User: How does a small helical protein grip a surface made largely of greasy helix faces, with polar and charged side chains scattered among them? The target is a DUF4142 domain-containing protein from a Chitinophagaceae bacterium.

Target sequence: MKKIVLICTLAILSLNSFSQTCEEREEKLLATIGGVSGTMLYNTYVLIDVAKDAFVKKIYETEKVTQLMNSQKGMFDFLIKSFEDNLKEKVFSKENDKNFIESIAESIKGLKNQAVLLLKITEDNSASNTEAYTKQKEKNWTAISTLLGIAEE

The starting design, a 63-residue minibinder with two helices: KKKKKKKKKKLKFLLEILEFFLNNLIQLIKIYNPMNSDETKILKIQIKIVKKLKKELEDLEFE

Predicted complex (target, then binder):
Amino acid sequence: MKKIVLICTLAILSLNSFSQTCEEREEKLLATIGGVSGTMLYNTYVLIDVAKDAFVKKIYETEKVTQLMNSQKGMFDFLIKSFEDNLKEKVFSKENDKNFIESIAESIKGLKNQAVLLLKITEDNSASNTEAYTKQKEKNWTAISTLLGIAEE
Amino acid sequence: KKKKKKKKKKLKFLLEILEFFLNNLIQLIKIYNPMNSDETKILKIQIKIVKKLKKELEDLEFE
Repeated sequence: MKKIVLICTLAILSLNSFSQTCEEREEKLLATIGGVSGTMLYNTYVLIDVAKDAFVKKIYETEKVTQLMNSQKGMFDFLIKSFEDNLKEKVFSKENDKNFIESIAESIKGLKNQAVLLLKITEDNSASNTEAYTKQKEKNWTAISTLLGIAEE
Repeated sequence: KKKKKKKKKKLKFLLEILEFFLNNLIQLIKIYNPMNSDETKILKIQIKIVKKLKKELEDLEFE
């Protein structure tokens, strides 16, 4: 896991040099949006799963998990709206770029659902709710690892 | 051609994402600080990089 975070951090660092042409800077802006978004999604993915483990191990009670997940859901709602508004305003005109931005927005929605499913586990710690959470977590990892460029094999 | 206006919108979008990422990192530190100092160190490095990038992008937006 530390290698993933380091790779994303290094990618962000390499974008500090914006002395290139306007077209090259615009391409770097999309790449920067992707790298920053992917890193943020990874960190949030870990936060949700650590909170789930802490709940199951009785380190966190329902109130703590609810506080954390409601904070994350609020952030996700705003980010989803920001991404959808950006797409609506046609900020990115190329189809591949729009598809990339849409995939990030879908990943954010997946993480929001993972947080919702954790809240359901805190209300009813059943095998069914645990299975639903696990399926969403696996789907989210596939999406995030693709965004980070680490799903190579 | 209105490339400058599109560039300004892209920069504003990235700055919004960076602001939320910075807030997310601060929250993660509150979770990890009592549990494991190694994750806290990584998160502090990420905060430093995000703040530096945000400042550089704000300078570009002012352009």

Reply: It has to match shape and chemistry, covering nonpolar surface without stranding polar groups away from water. Every structure and change in binding here is computed from modelled interfaces, not measured. Each trial mutates the incumbent, the best binder so far, and is compared with it.

User: The first trial is F13N+N24Q+Q27Y. Binder F13 rests against target I33, S82, F83, N86 and F92, N24 hydrogen-bonds to target T44 and Q72, and Q27 grazes target S71. Does this confer improved predicted recognition?

Reply: No, predicted recognition worsens sharply, and no reliable placement emerges. Losing an aromatic ring or lengthening a hydrogen-bonding side chain could each hurt, but the mutations cannot be separated.

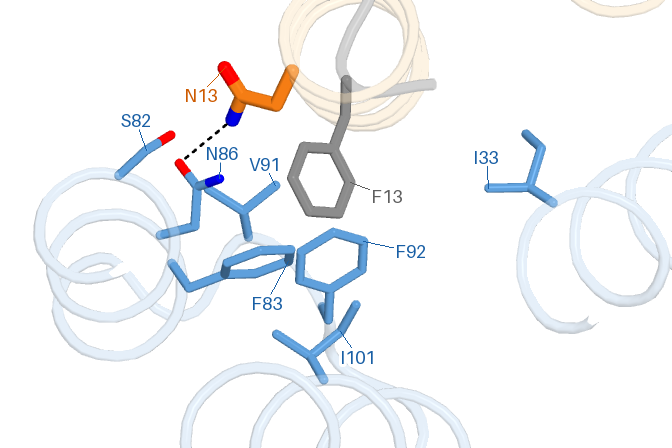
Binder F13N near target I33, F83 and F92, with the old side chain gray, the new one orange and target residues blue. Here and below, any dashes link polar atoms that lie close in one sampled model; the text follows the consensus of the predictions, so the two can differ.

User: Binder L14 lies against target T32 and I33. Can the L14K variant out-bind the incumbent in the model?

Reply: No, it is predicted to fall far short, with no trustworthy binding mode. Lysine probably brings a charge into a spot that needs nonpolar cover.

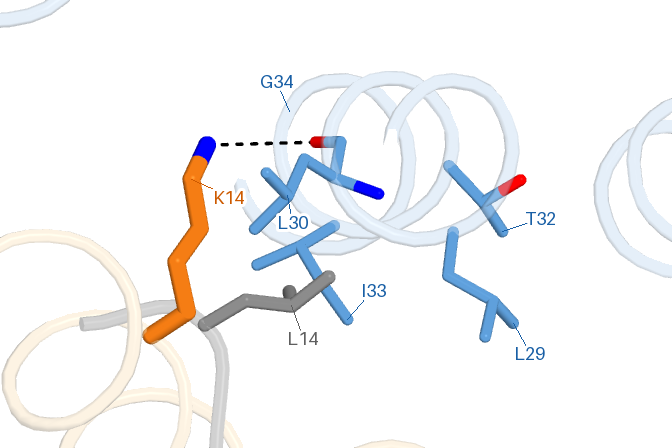
Binder L14K beside target L29, T32 and I33.

User: One helical turn along, binder I17 touches target I33 and F83. Does predicted binding survive I17R intact?

Reply: No, it weakens greatly, and the model cannot settle on a complex. Burying arginine between such greasy neighbours would likely cost its hydration with nothing in return.

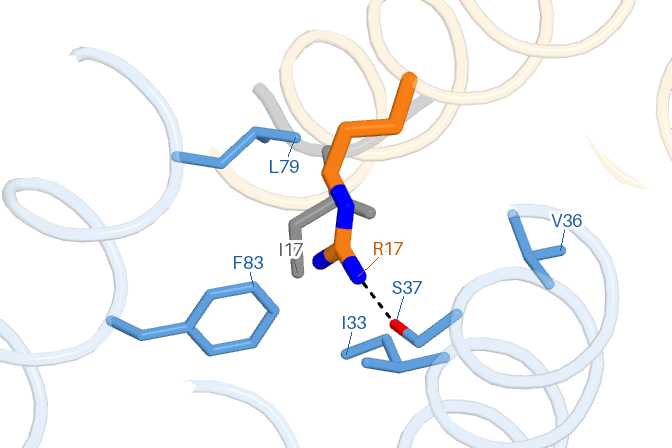
Binder I17R among target I33, V36, L79 and F83.

User: Binder L18 meets target V36. Can you tell me whether L18F improves or worsens predicted binding?

Reply: It worsens it. The ring keeps V36 and adds target T32, while binder Y32 and M35 gain contacts farther along. Those gains don't explain the loss; perhaps the bulkier ring fits less comfortably.

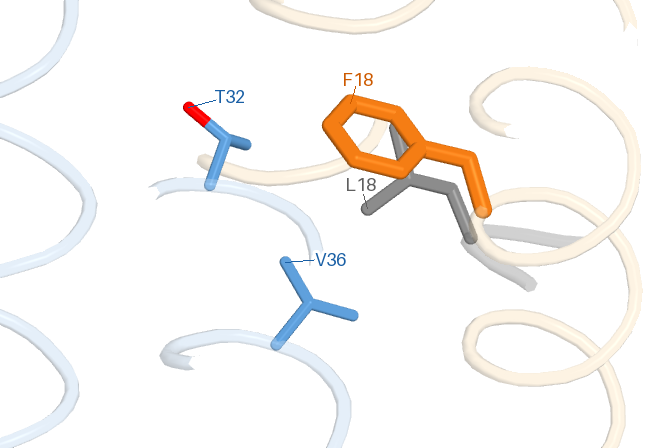
Binder L18F next to target T32 and V36.

User: Binder F20 sits against target M75, F78 and L79. Should F20L be considered a predicted downgrade?

Reply: No, essentially a lateral move, so F20 stays. Leucine keeps M75 and L79 and trades F78 for target M40. This patch seems to want nonpolar bulk without requiring a ring.

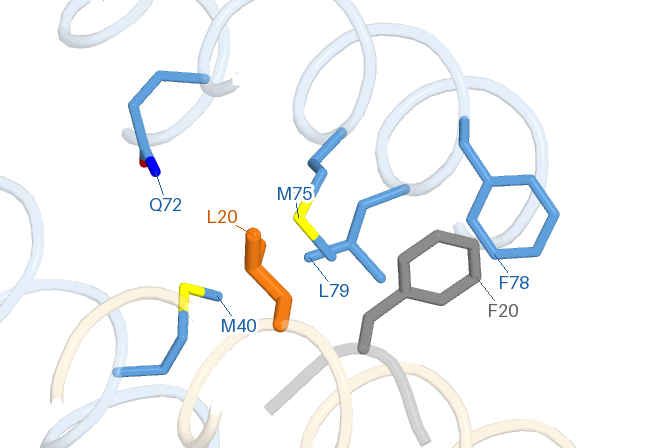
Binder F20L with target M40, M75, F78 and L79.

User: Next is L25F+Y32R+M35F. Binder L25 only brushes target N43, Y32 skims target V46 and V50, and M35 skims target V50 and Y60. Does modelled recognition improve?

Reply: No, it is predicted to be far worse, and the binder's placement becomes uncertain. Added bulk or the new charge may be responsible, but no mutation is isolated.

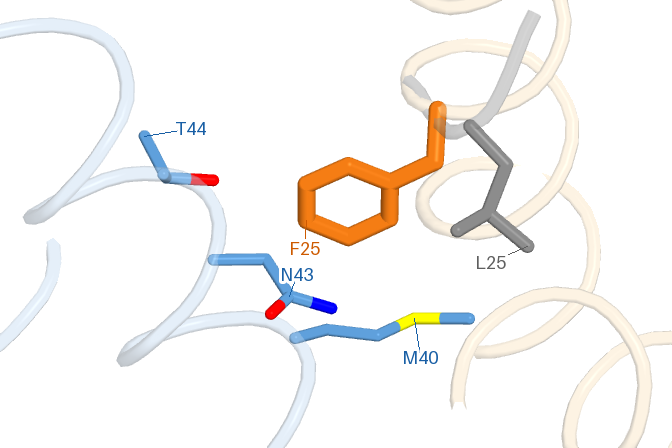
Binder L25F near target M40, N43 and T44.

User: Binder N23, in the first helix, has no lasting contact with the target. Can N23F out-bind the incumbent in the predictions?

Reply: Yes, it can, and N23F is carried forward. The ring settles against target M75, plausibly extending the nonpolar patch beside binder F20. The binder also shifts, gaining and losing contacts elsewhere, so the ring's own contact may be only part of the reason.

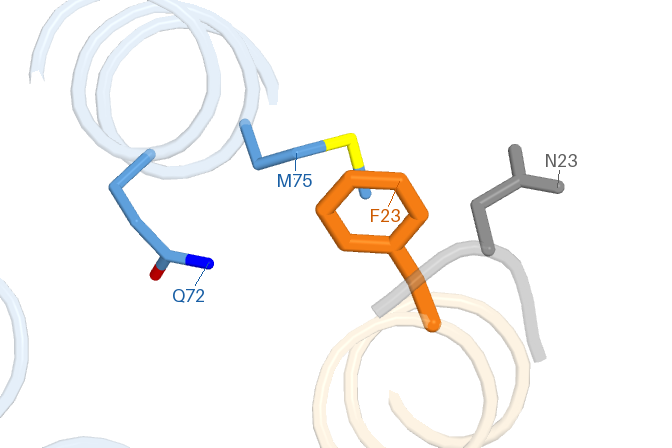
Binder N23F beside target Q72 and M75.

User: Binder F13 now touches target S82, F83, N86, F92 and I101. Does modelled binding survive F13H intact?

Reply: No, it weakens. Histidine hydrogen-bonds to S82 and N86 but lets go of F83, F92 and I101. Bonds to the pocket's polar rim apparently cannot repay the lost hydrophobic burial.

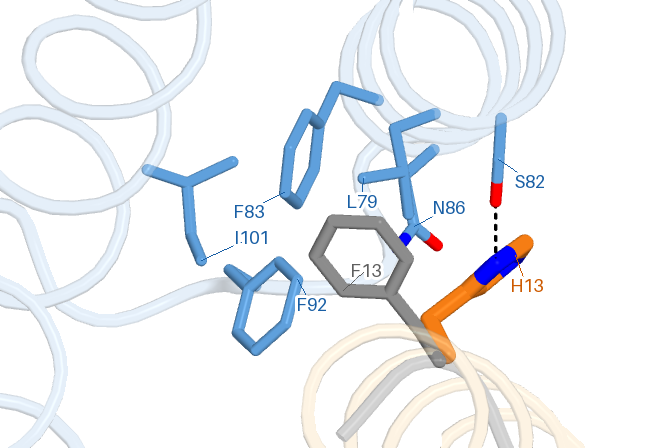
Binder F13H among target S82, F83, N86 and F92.

User: Binder F21 contacts target S37 and M40, Y32 still skims target V46 and V50, and E56, in the second helix, meets target L29. Does F21K+Y32H+E56P improve or worsen predicted binding?

Reply: It worsens it greatly, leaving no dependable structure for the complex. A charge beside M40 and a helix-breaking proline are both suspects, though the blame cannot be assigned.

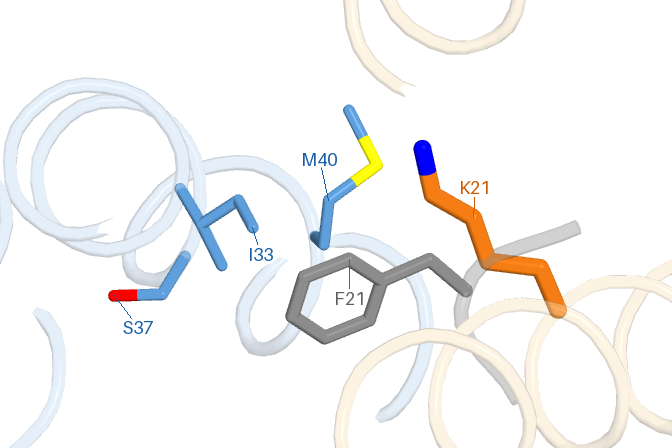
Binder F21K near target I33, S37 and M40, with the variant superposed on the earlier design.

User: Also in the second helix, binder L57 leans on target L29. Is L57A a predicted downgrade?

Reply: No, an upgrade, and it joins the incumbent. Alanine hardly reaches L29, and binder L60 loses it too, but binder L53 takes up that contact and Q27 gains target L47. The smaller side chain may let the helices seat better, though the contacts don't establish that.

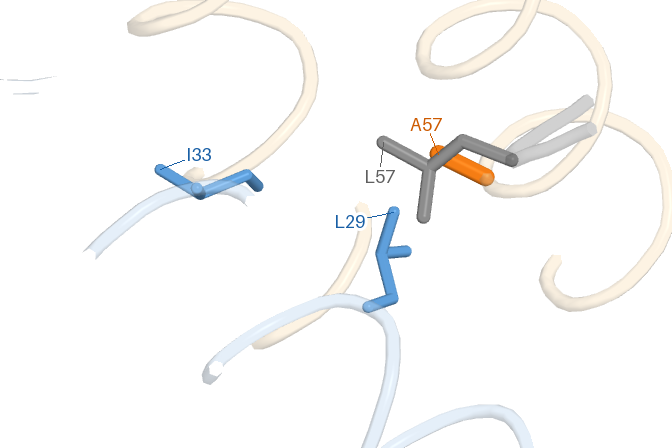
Binder L57A near target L29 and I33.

User: Early in the first helix, binder K7 forms a salt bridge with target E26. Does K7M confer better predicted recognition?

Reply: Yes, predicted recognition improves, and K7M is kept. Methionine lies along target R25 and E26, and the binder shifts so that its K10 and L11 reach target L29. An exposed salt bridge is often worth little, and a neutral side chain may sit more easily beside the positive R25.

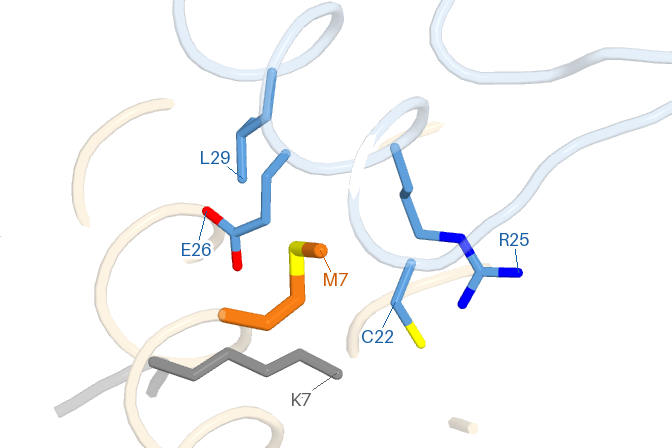
Binder K7M alongside target R25, E26 and L29.

User: Binder F20 now nestles among target M40, M75, F76 and L79. Can F20I out-bind the incumbent in the model?

Reply: No, it is a predicted tie, and F20 remains. Isoleucine holds M75 and L79 and picks up target F78 while losing M40 and F76. As with leucine, an aliphatic side chain seems sufficient.

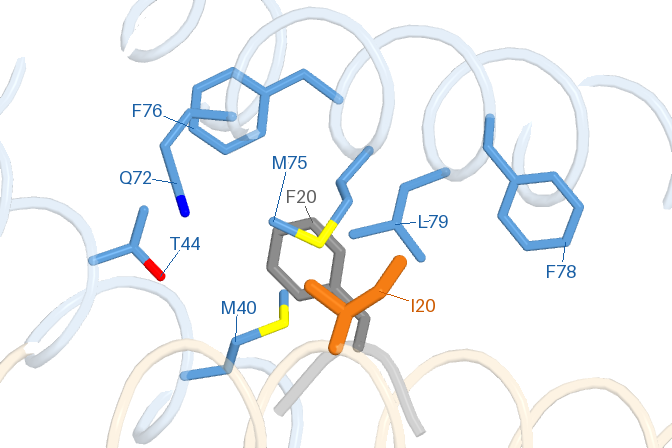
Binder F20I among target M40, M75, F76, F78 and L79.

User: Binder K10 pairs with target E26 and touches L29, V91 and F92; binder F13 contacts target I33, S82, F83, N86 and F92; binder Y32 rests on target V50. Does predicted binding survive K10Q+F13L+Y32R intact?

Reply: No, it weakens greatly, and the binder docks differently. Its Q10 hydrogen-bonds to target S82 and N86, L13 moves to target F78 and L79, and R32 forms a salt bridge with target D53. Losing the K10 charge pair might let the helix slide, but no single mutation can be blamed.

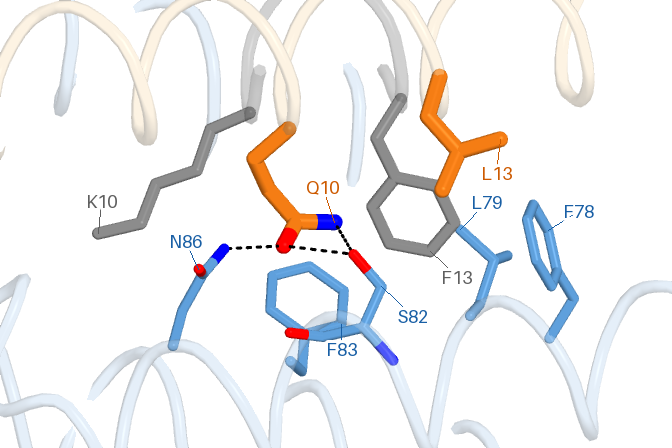
Binder K10Q and F13L near target F78, L79, S82, F83 and N86, with the old binder superposed on the variant.

User: With binder F13 still in its pocket by target F83 and F92, does F13Y improve or worsen predicted binding?

Reply: Neither; it looks neutral, so the incumbent stands. Tyrosine touches target I33, F83, F92 and I101. Unlike histidine, it preserves the nonpolar contacts, which probably explains the difference.

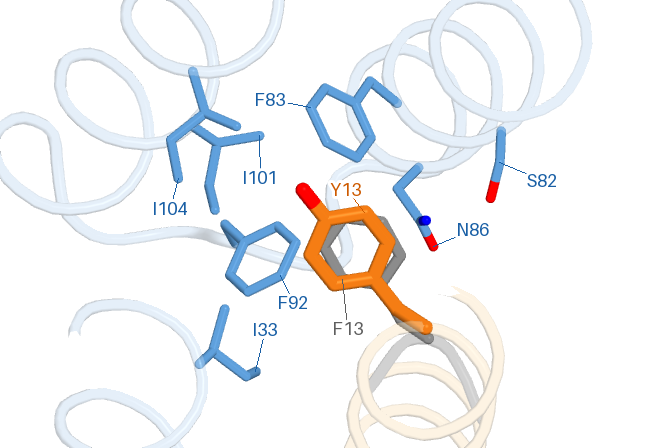
Binder F13Y among target I33, F83, F92 and I101.

User: Binder F21 now reaches target L10, V36, T39, M40 and N43. Should F21L count as a predicted downgrade?

Reply: No, it is essentially level and is not adopted. Leucine retains T39, M40 and N43, while binder I17 takes over V36. A smaller hydrophobe seems adequate when a neighbour covers the gap.

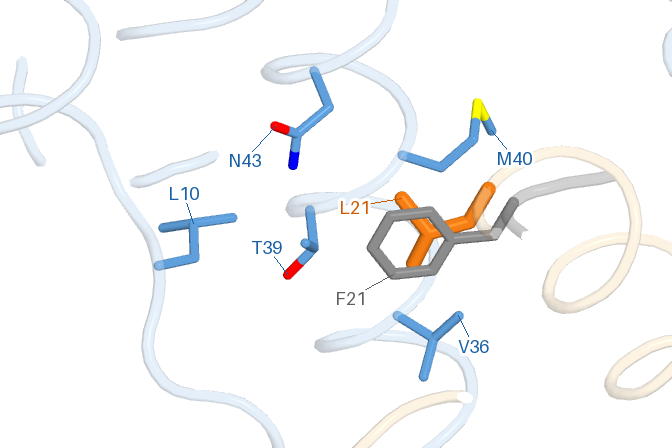
Binder F21L beside target V36, T39, M40 and N43.

User: Consider K6I+F13L+P34L. Binder K6 grazes target K90, F13 occupies the pocket by target F83 and F92, and P34 makes no consistent contact. Does predicted recognition improve?

Reply: Yes, it improves, and all three are kept. Binder I6 meets target V91, L13 touches target S82, F83 and F92, and L34 reaches target I59 and Y60. New nonpolar contact at both ends of the first helix may help, as may replacing proline, but the credit is shared. F13L also appears in the combination that docks differently, so its own effect is unknown.

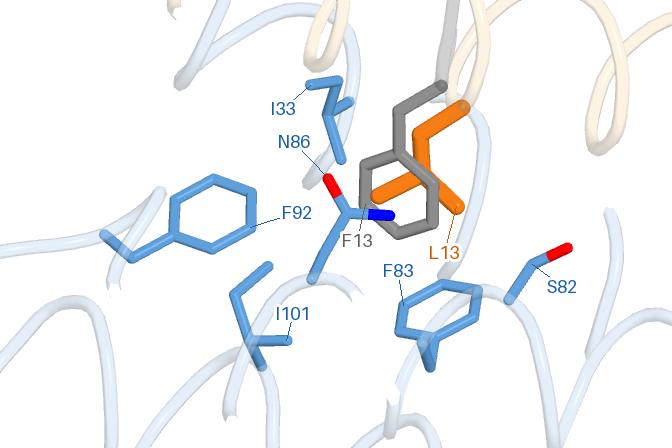
Binder F13L among target S82, F83 and F92.

User: Which design comes out best overall?

Reply: The one carrying K6I+K7M+F13L+N23F+P34L+L57A. It is predicted to bind far better than the starting design, with a confidently modelled interface.

Its sequence: KKKKKIMKKKLKLLLEILEFFLFNLIQLIKIYNLMNSDETKILKIQIKIVKKLKKEAEDLEFE

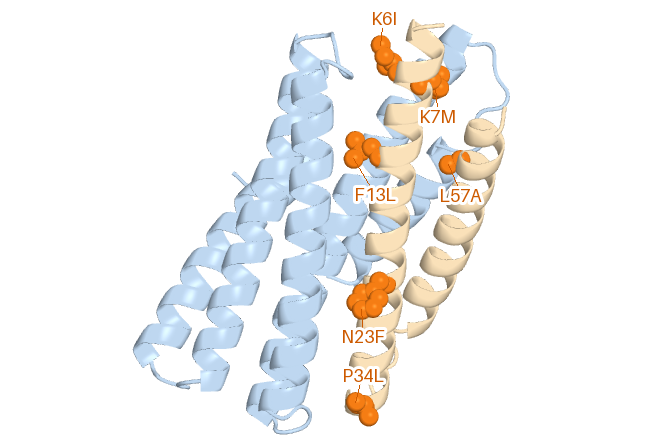
The whole final complex, with the target pale blue, the binder pale orange and side chains that differ from the start as orange spheres.

User: What does this target want from a binder?

Reply: The predictions favor a long nonpolar stripe on the binder's first helix. Binder L14 and I17 cover target I33, V36 and F83, and neither accepts the positive charge tried there. Position 13 suits phenylalanine, tyrosine or, in the final combination, leucine against target F83 and F92. Positions 20 and 21, around target M40, accept aromatic or aliphatic side chains, whereas position 18 prefers leucine to phenylalanine.

At the edges, the predictions favor F23 against target M75, methionine over lysine at position 7 and alanine over leucine at 57, although M7 and A57 make no notable contact in the final model. Binder I6 and L34 have support only as part of a combination. Polar links persist from binder K10 to target E26 and from binder N24 to target T44 and Q72, though neither is tested alone.

The predictions argue against charging the stripe, enlarging position 18, or trading nonpolar burial at position 13 for hydrogen bonds.